Researcher: A loop glutamine marks this site, its backbone paired with a strand of the binder. It belongs to a Knr4/Smi1-like domain-containing protein from Halobacteria.

The target sequence, possibly one domain of that protein, is: MTATDSSIGEQAVAHLVEHGYGPRSEIRGCTDEELDSLEEQFDLELPAAYRSCMRHIRADTNGFFRGSEFTYPAPKYQRQFAEDSLDEWEHLDFSFDHSDFVFRGLQGSAFWFFDTEAGADPPVYRYMEDEEPELVSDTFSEWLFDEIRKRGTNAGDE

The starting minibinder, 93 residues long, is: GLRKKRRFEVHLDPEVKGEVFINDGVYIVEYEKDDDTGNIIITVTHNGKEFTYELDPDDDEPEAQEDEDVVVSVKRMETDNGDIVYRVRIERK

How do the two meet?

Modeller: Every structure and outcome here is a prediction about the interface, unsupported by experiment. That glutamine is target Gln107. Binder Glu9 makes the backbone hydrogen bond with it, and binder Ile22 and Asn23 also contact it. On the binder's first strand, Arg7 forms a salt bridge with target Glu88, while His11 hydrogen-bonds to target Glu69 and rests against target Phe81. Binder Phe21 lies against target Arg66. The binder's sixth and seventh strands, with the loop between them, cover target Gln41, Lys76, Tyr77 and Gln80.

Researcher: What does N81Q do in that loop?

Modeller: Predicted affinity stays about the same. Binder Asn81 hydrogen-bonds to target Gln41, whereas the longer glutamine only leans on it. Binder Asp13 also gains contact with target Pro73. The starting design remains the running best.

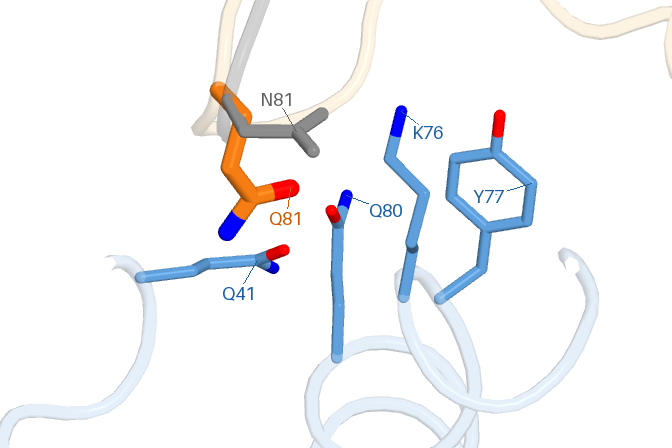
N81Q is shown with the old side chain gray, the new one orange, and target Gln41, Lys76, Tyr77 and Gln80 blue. Here and below, any dashes link polar atoms that lie close in one sampled model; the discussion ignores those that don't recur across predictions.

Researcher: And D83Y, on the seventh strand?

Modeller: The modelled interface is no better or worse, so the replacement is dropped. Aspartate's salt bridge with target Lys76 and its contacts with target Tyr77 give way to tyrosine packing against that lysine. The binder shifts, its Asp13 meeting target Pro73 and its Asn81 no longer packing against target Gln41.

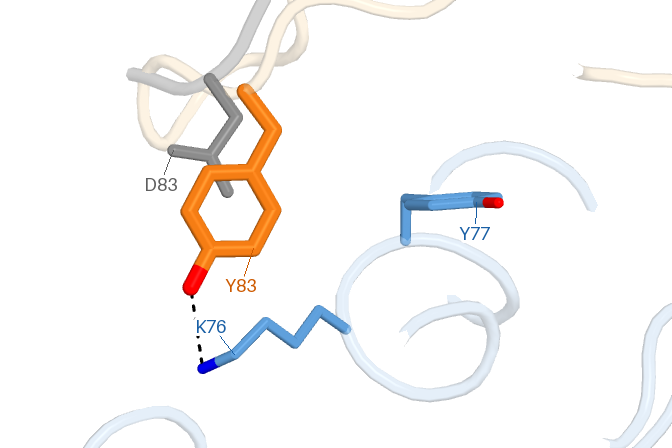
D83Y is shown beside target Lys76 and Tyr77.

Researcher: What about L2V, in the binder's N-terminal loop?

Modeller: This mutant is about as likely to bind, by the model, and is not kept. Neither leucine nor the smaller valine holds a steady contact with the target, though binder Lys5 gains a hydrogen bond to target Ser109.

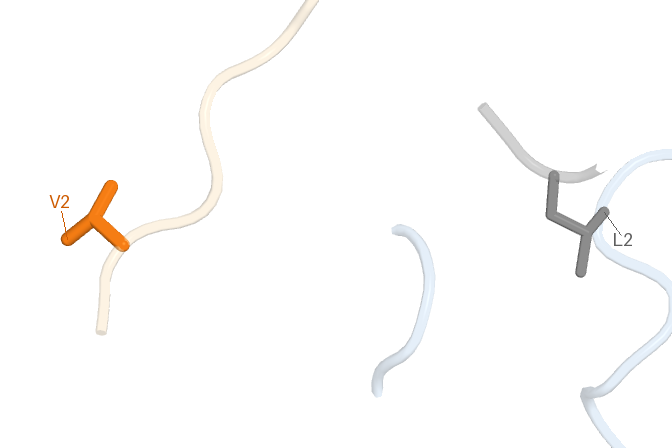
L2V is shown with the old binder overlaid on the new pose and no target residue close enough to draw.

Researcher: And an aromatic ring there, L2F?

Modeller: Predicted affinity holds level, and leucine stays. The ring finds no lasting partner either. Elsewhere, binder Asp13 gains a hydrogen bond to target Tyr77, while binder Asn81 loses its packing against target Gln41.

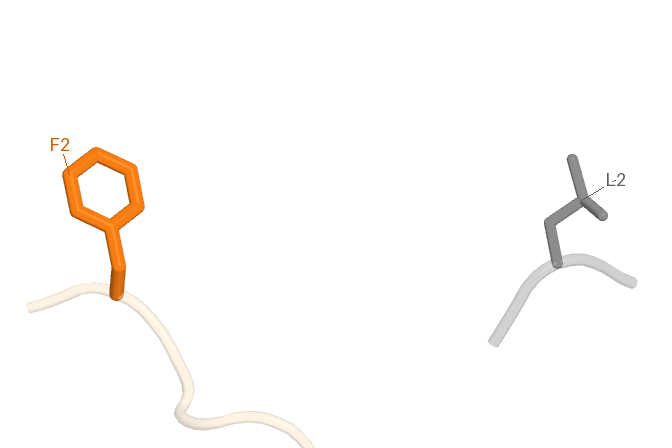
L2F appears with the old binder laid over the new pose and no target residue in range.

Researcher: How does K4W fare in the same loop?

Modeller: It is expected to leave affinity much as it is, and is set aside. Neither lysine nor tryptophan settles against the target, so the large ring presumably has no surface to cover.

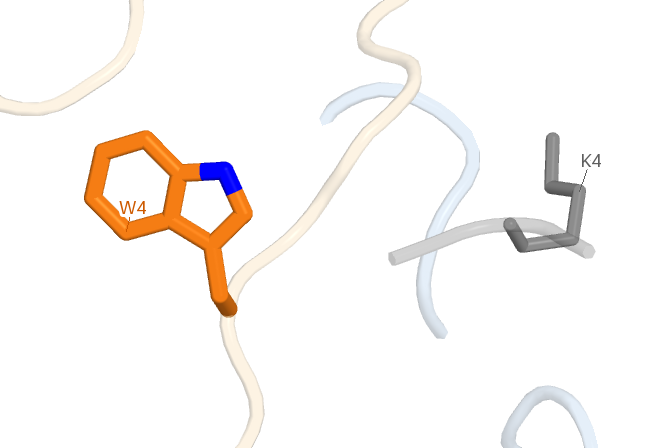
K4W is shown with the old binder superposed on the new pose and no target residue near enough to include.

Researcher: What if K4E reverses the charge?

Modeller: The modelled interface is essentially unchanged in quality, so lysine stays. Neither charge has a steady partner on the target, which may explain the indifference.

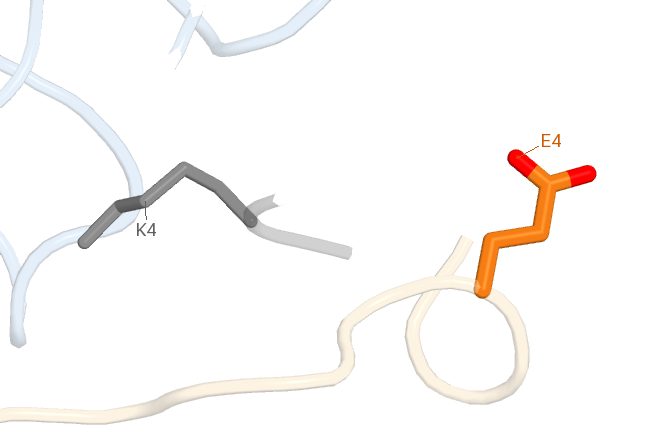
K4E appears with the old binder overlaid on the new pose and no target residue within drawing distance.

Researcher: What happens with F8A, on the first strand?

Modeller: Predicted affinity is about the same, and the mutant is not adopted. Phenylalanine only grazes target Gln107, as does alanine, so the ring seems to contribute little there. Binder Asp13 gains contact with target Pro73, and binder Glu19 forms a salt bridge with target Arg66.

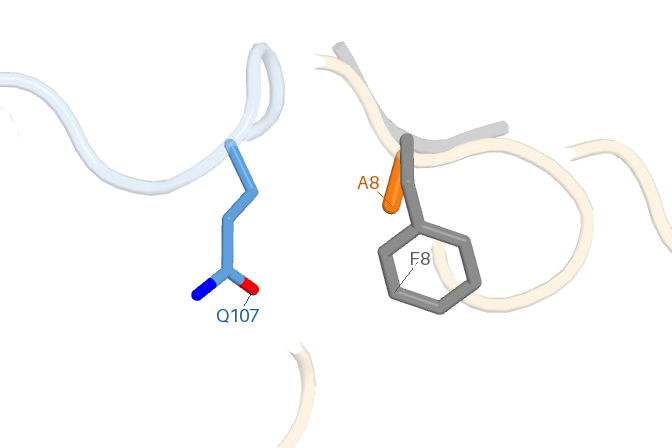
F8A is shown beside target Gln107.

Researcher: Back on the seventh strand, what about D83L?

Modeller: It is expected to be an equally strong binder, and aspartate stays. Like tyrosine, leucine rests against target Lys76 and gives up the salt bridge and the contacts with target Tyr77. Binder His11 picks up packing and a backbone hydrogen bond with Tyr77, which may compensate.

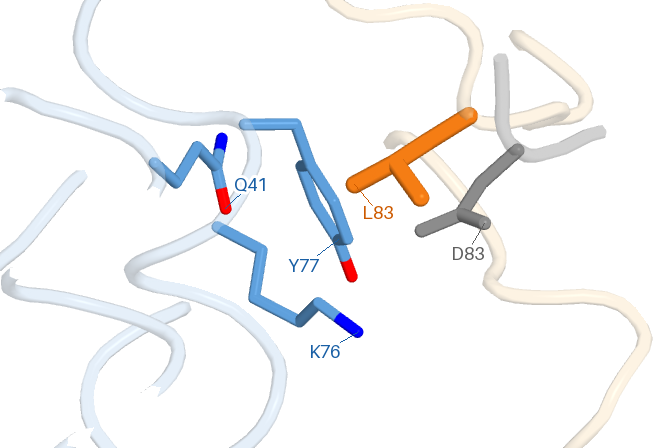
D83L is shown among target Gln41, Lys76 and Tyr77.

Researcher: And a polar residue near the N-terminus, L2N?

Modeller: Predicted affinity hardly moves, so this is not kept. Asparagine makes no stable target contact, just like leucine, valine and phenylalanine at this position.

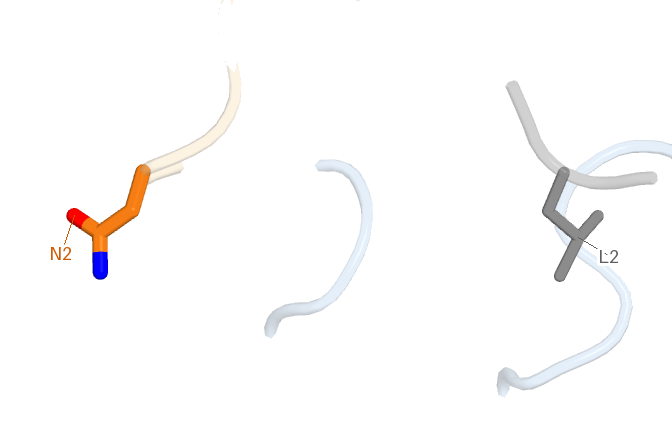
L2N is shown with the old binder laid over the new pose and no target residue close enough to appear.

Researcher: What does F21D do on the second strand?

Modeller: By the model, binding is about as likely as before, and phenylalanine stays. The ring's contact with target Arg66 is exchanged for a backbone hydrogen bond to target Gln107, and binder His11 gains packing against target Glu69. Despite its charge, the aspartate forms no salt bridge with the arginine.

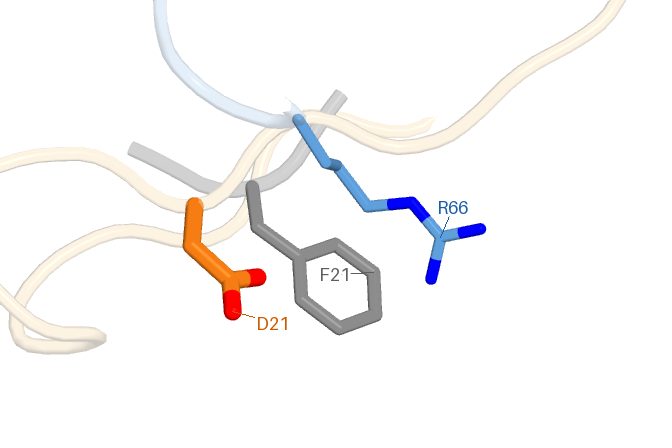
F21D is shown next to target Arg66.

Researcher: And F8Y, which adds a hydroxyl?

Modeller: No real change in affinity is expected, so the starting design is still the running best. Tyrosine lies against target Gln107 more fully than phenylalanine does, and binder Asp13 meets target Pro73. Added contact alone evidently need not improve a prediction.

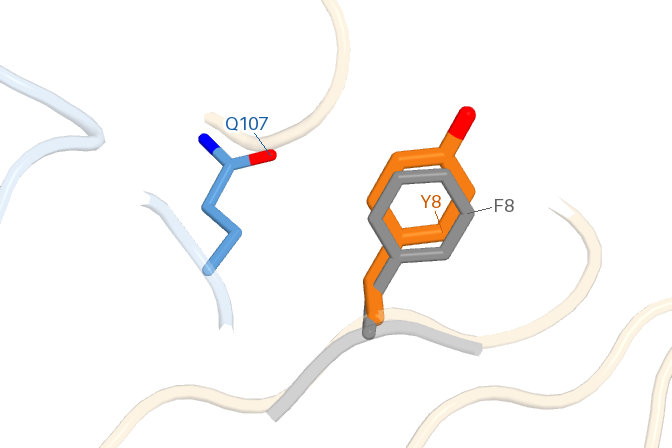
F8Y is shown alongside target Gln107.

Researcher: What comes of I22L, on the second strand?

Modeller: The modelled interface improves, and this mutant becomes the running best. Both isomers rest against target Gln107, but the binder settles differently: its Glu9 now contacts target Gly108, its Val10 target Glu69, and its Asp13 target Pro73. Moving the side chain's branch away from the backbone may let the first strand sit more snugly.

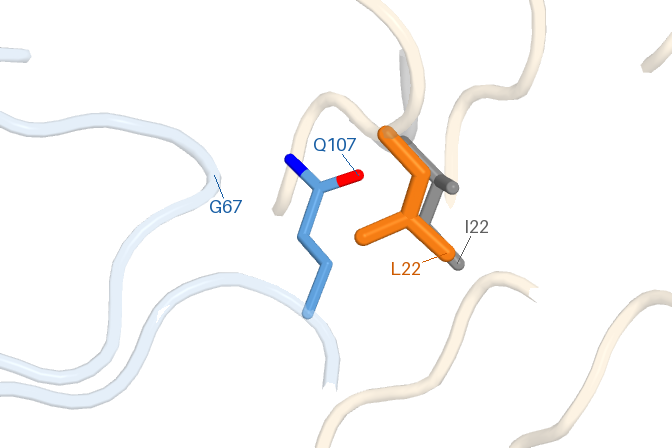
I22L is shown with target Gly67 and Gln107.

Researcher: With Leu22 in the binder, what does E9I do?

Modeller: Predicted affinity decreases sharply, and the replacement is discarded. Binder Glu9 pairs with the backbone of target Gln107 and lies against target Gly108. With isoleucine, the binder cannot be placed reliably, so there are no new contacts to interpret.

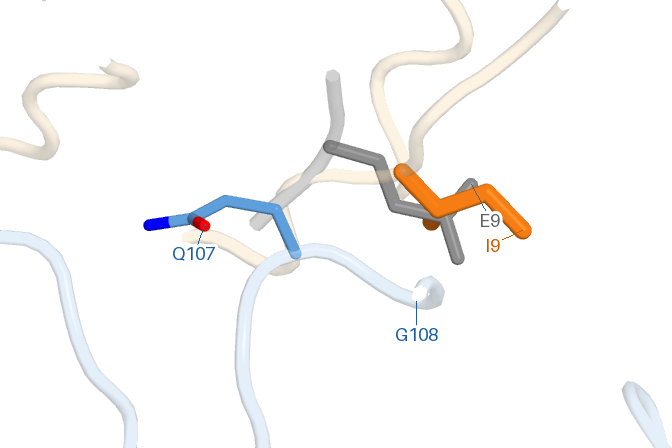
E9I is shown near target Gln107 and Gly108.

Researcher: And R7I, on the same strand?

Modeller: This mutant is expected to be a weaker binder, so arginine stays. The salt bridge with target Glu88 disappears, and isoleucine merely brushes target Gln107. Binder Glu19 loses its bridge to target Arg66, and binder Val20 its contact with target Gly67. Binder Asp80 also comes near the like-charged target Glu83. Poorer charge pairing probably outweighs a new contact between binder Val85 and target Phe81.

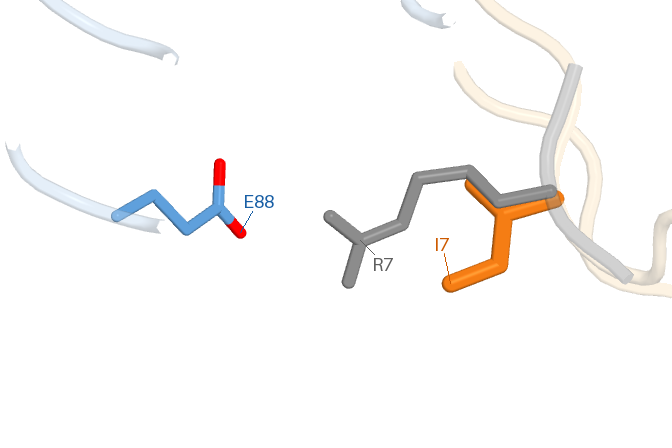
R7I is shown with target Glu88.

Researcher: How about N81D, in the loop before the seventh strand?

Modeller: It is expected to reduce affinity and is not carried forward. Aspartate still touches target Gln41 but loses asparagine's hydrogen bond. Glutamine loses that bond too, without penalty in the starting design, so the likelier cause is the added negative charge near binder Asp80 and Asp83.

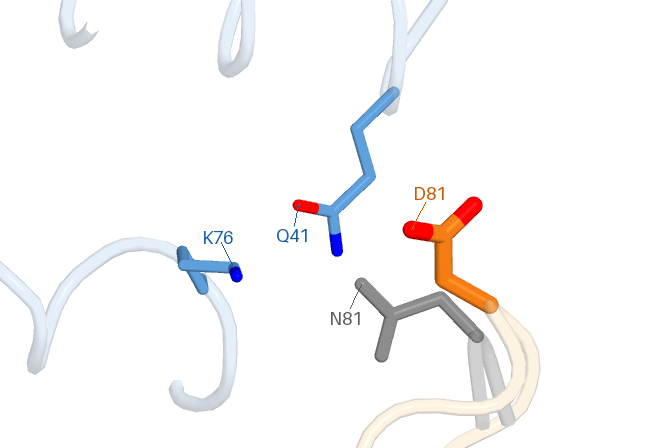
N81D is shown beside target Gln41 and Lys76.

Researcher: What does E9L give on the first strand?

Modeller: The mutant is far less likely to bind, by the model, and glutamate stays. In place of the contacts with target Gln107 and Gly108, there is no trustworthy binding arrangement. Since leucine and isoleucine fare alike, the problem may be a hydrophobic side chain in polar surroundings, whatever its branching. The contacts alone do not settle this.

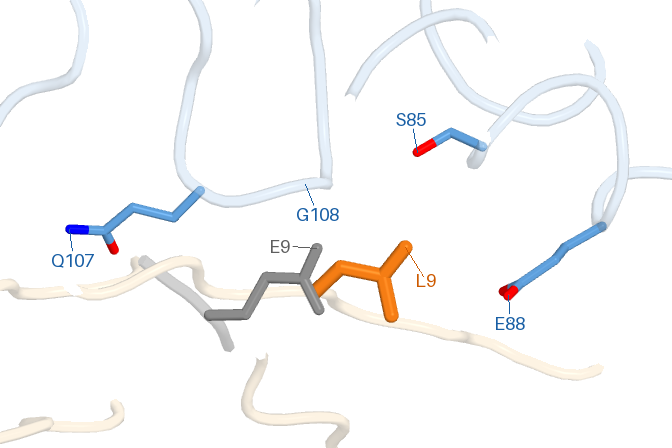
E9L is shown among target Ser85, Glu88, Gln107 and Gly108.

Researcher: And V16Y, in the loop after that strand?

Modeller: Predicted affinity increases, making I22L/V16Y the running best. Valine has no steady target contact, whereas tyrosine hydrogen-bonds to target Arg58 and lies against target Pro73. Its longer reach probably helps, and aromatic rings sit well on proline. Binder Asp13 gains a hydrogen bond to target Tyr77, while binder Val20 loses contact with target Gly67.

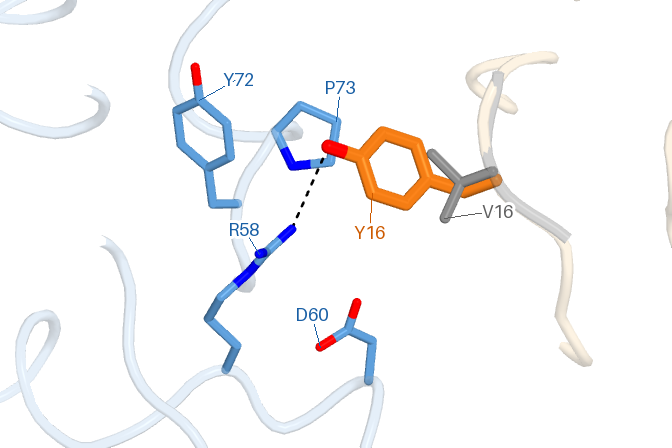
V16Y is shown with target Arg58, Asp60, Tyr72 and Pro73.

Researcher: What about V20Y, on the second strand?

Modeller: The modelled interface improves greatly, and the replacement joins the running best. Valine only skims target Arg66, while tyrosine lies across target Ser68 and Glu69. The broad ring plausibly covers a stretch of target loop that valine is too short to reach.

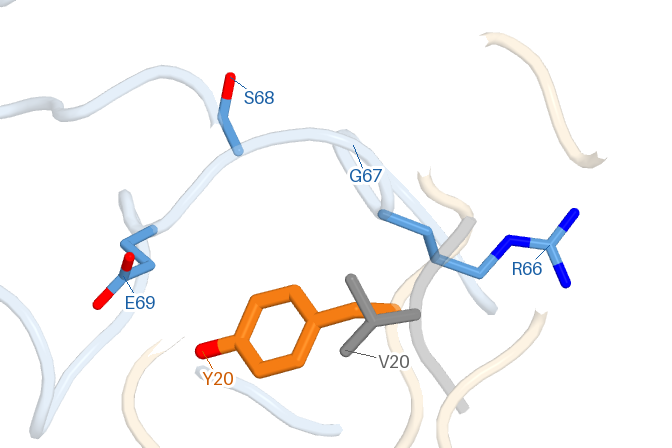
V20Y is shown beside target Arg66, Gly67, Ser68 and Glu69.

Researcher: Which design is best overall?

Modeller: I22L/V16Y/V20Y, which is expected to be a far stronger binder than the starting design and has a confidently predicted interface.

Its sequence is: GLRKKRRFEVHLDPEYKGEYFLNDGVYIVEYEKDDDTGNIIITVTHNGKEFTYELDPDDDEPEAQEDEDVVVSVKRMETDNGDIVYRVRIERK

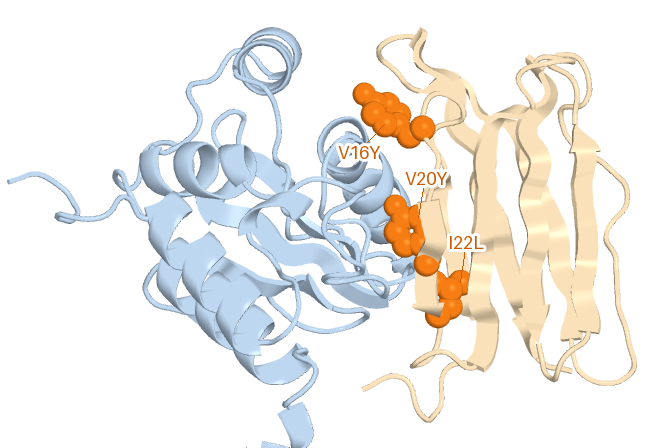
The whole final complex is shown with the target pale blue, the binder pale orange, and the side chains changed by I22L/V16Y/V20Y as orange spheres.

Researcher: So what does this target want from a binder?

Modeller: The predictions favor polar anchors on the binder's first strand: Arg7 opposite target Glu88, Glu9 along target Gln107 and Gly108, and His11 against target Glu69 and Phe81. They prefer leucine to isoleucine at binder position 22, beside target Gln107. They also favor tyrosines where the target's surface is within reach. In the final complex, binder Tyr20 covers target Ser68 and Glu69, and binder Tyr16 rests on target Tyr72 and Pro73. Its hydrogen bond to target Arg58 no longer appears, so ring packing looks like the more durable feature.

Around these, binder Glu19 and Phe21 hold target Arg66, binder Thr79, Asp83 and Val85 surround target Tyr77, and binder Asn81 meets target Gln41, where a neutral amide is preferred to aspartate. The replacements at binder positions 2, 4, 8, 21 and 83 make little predicted difference in the starting design. What the predictions argue against is a negative charge at binder position 81, exchanging binder Arg7 for isoleucine and, above all, a branched hydrophobic side chain in place of binder Glu9.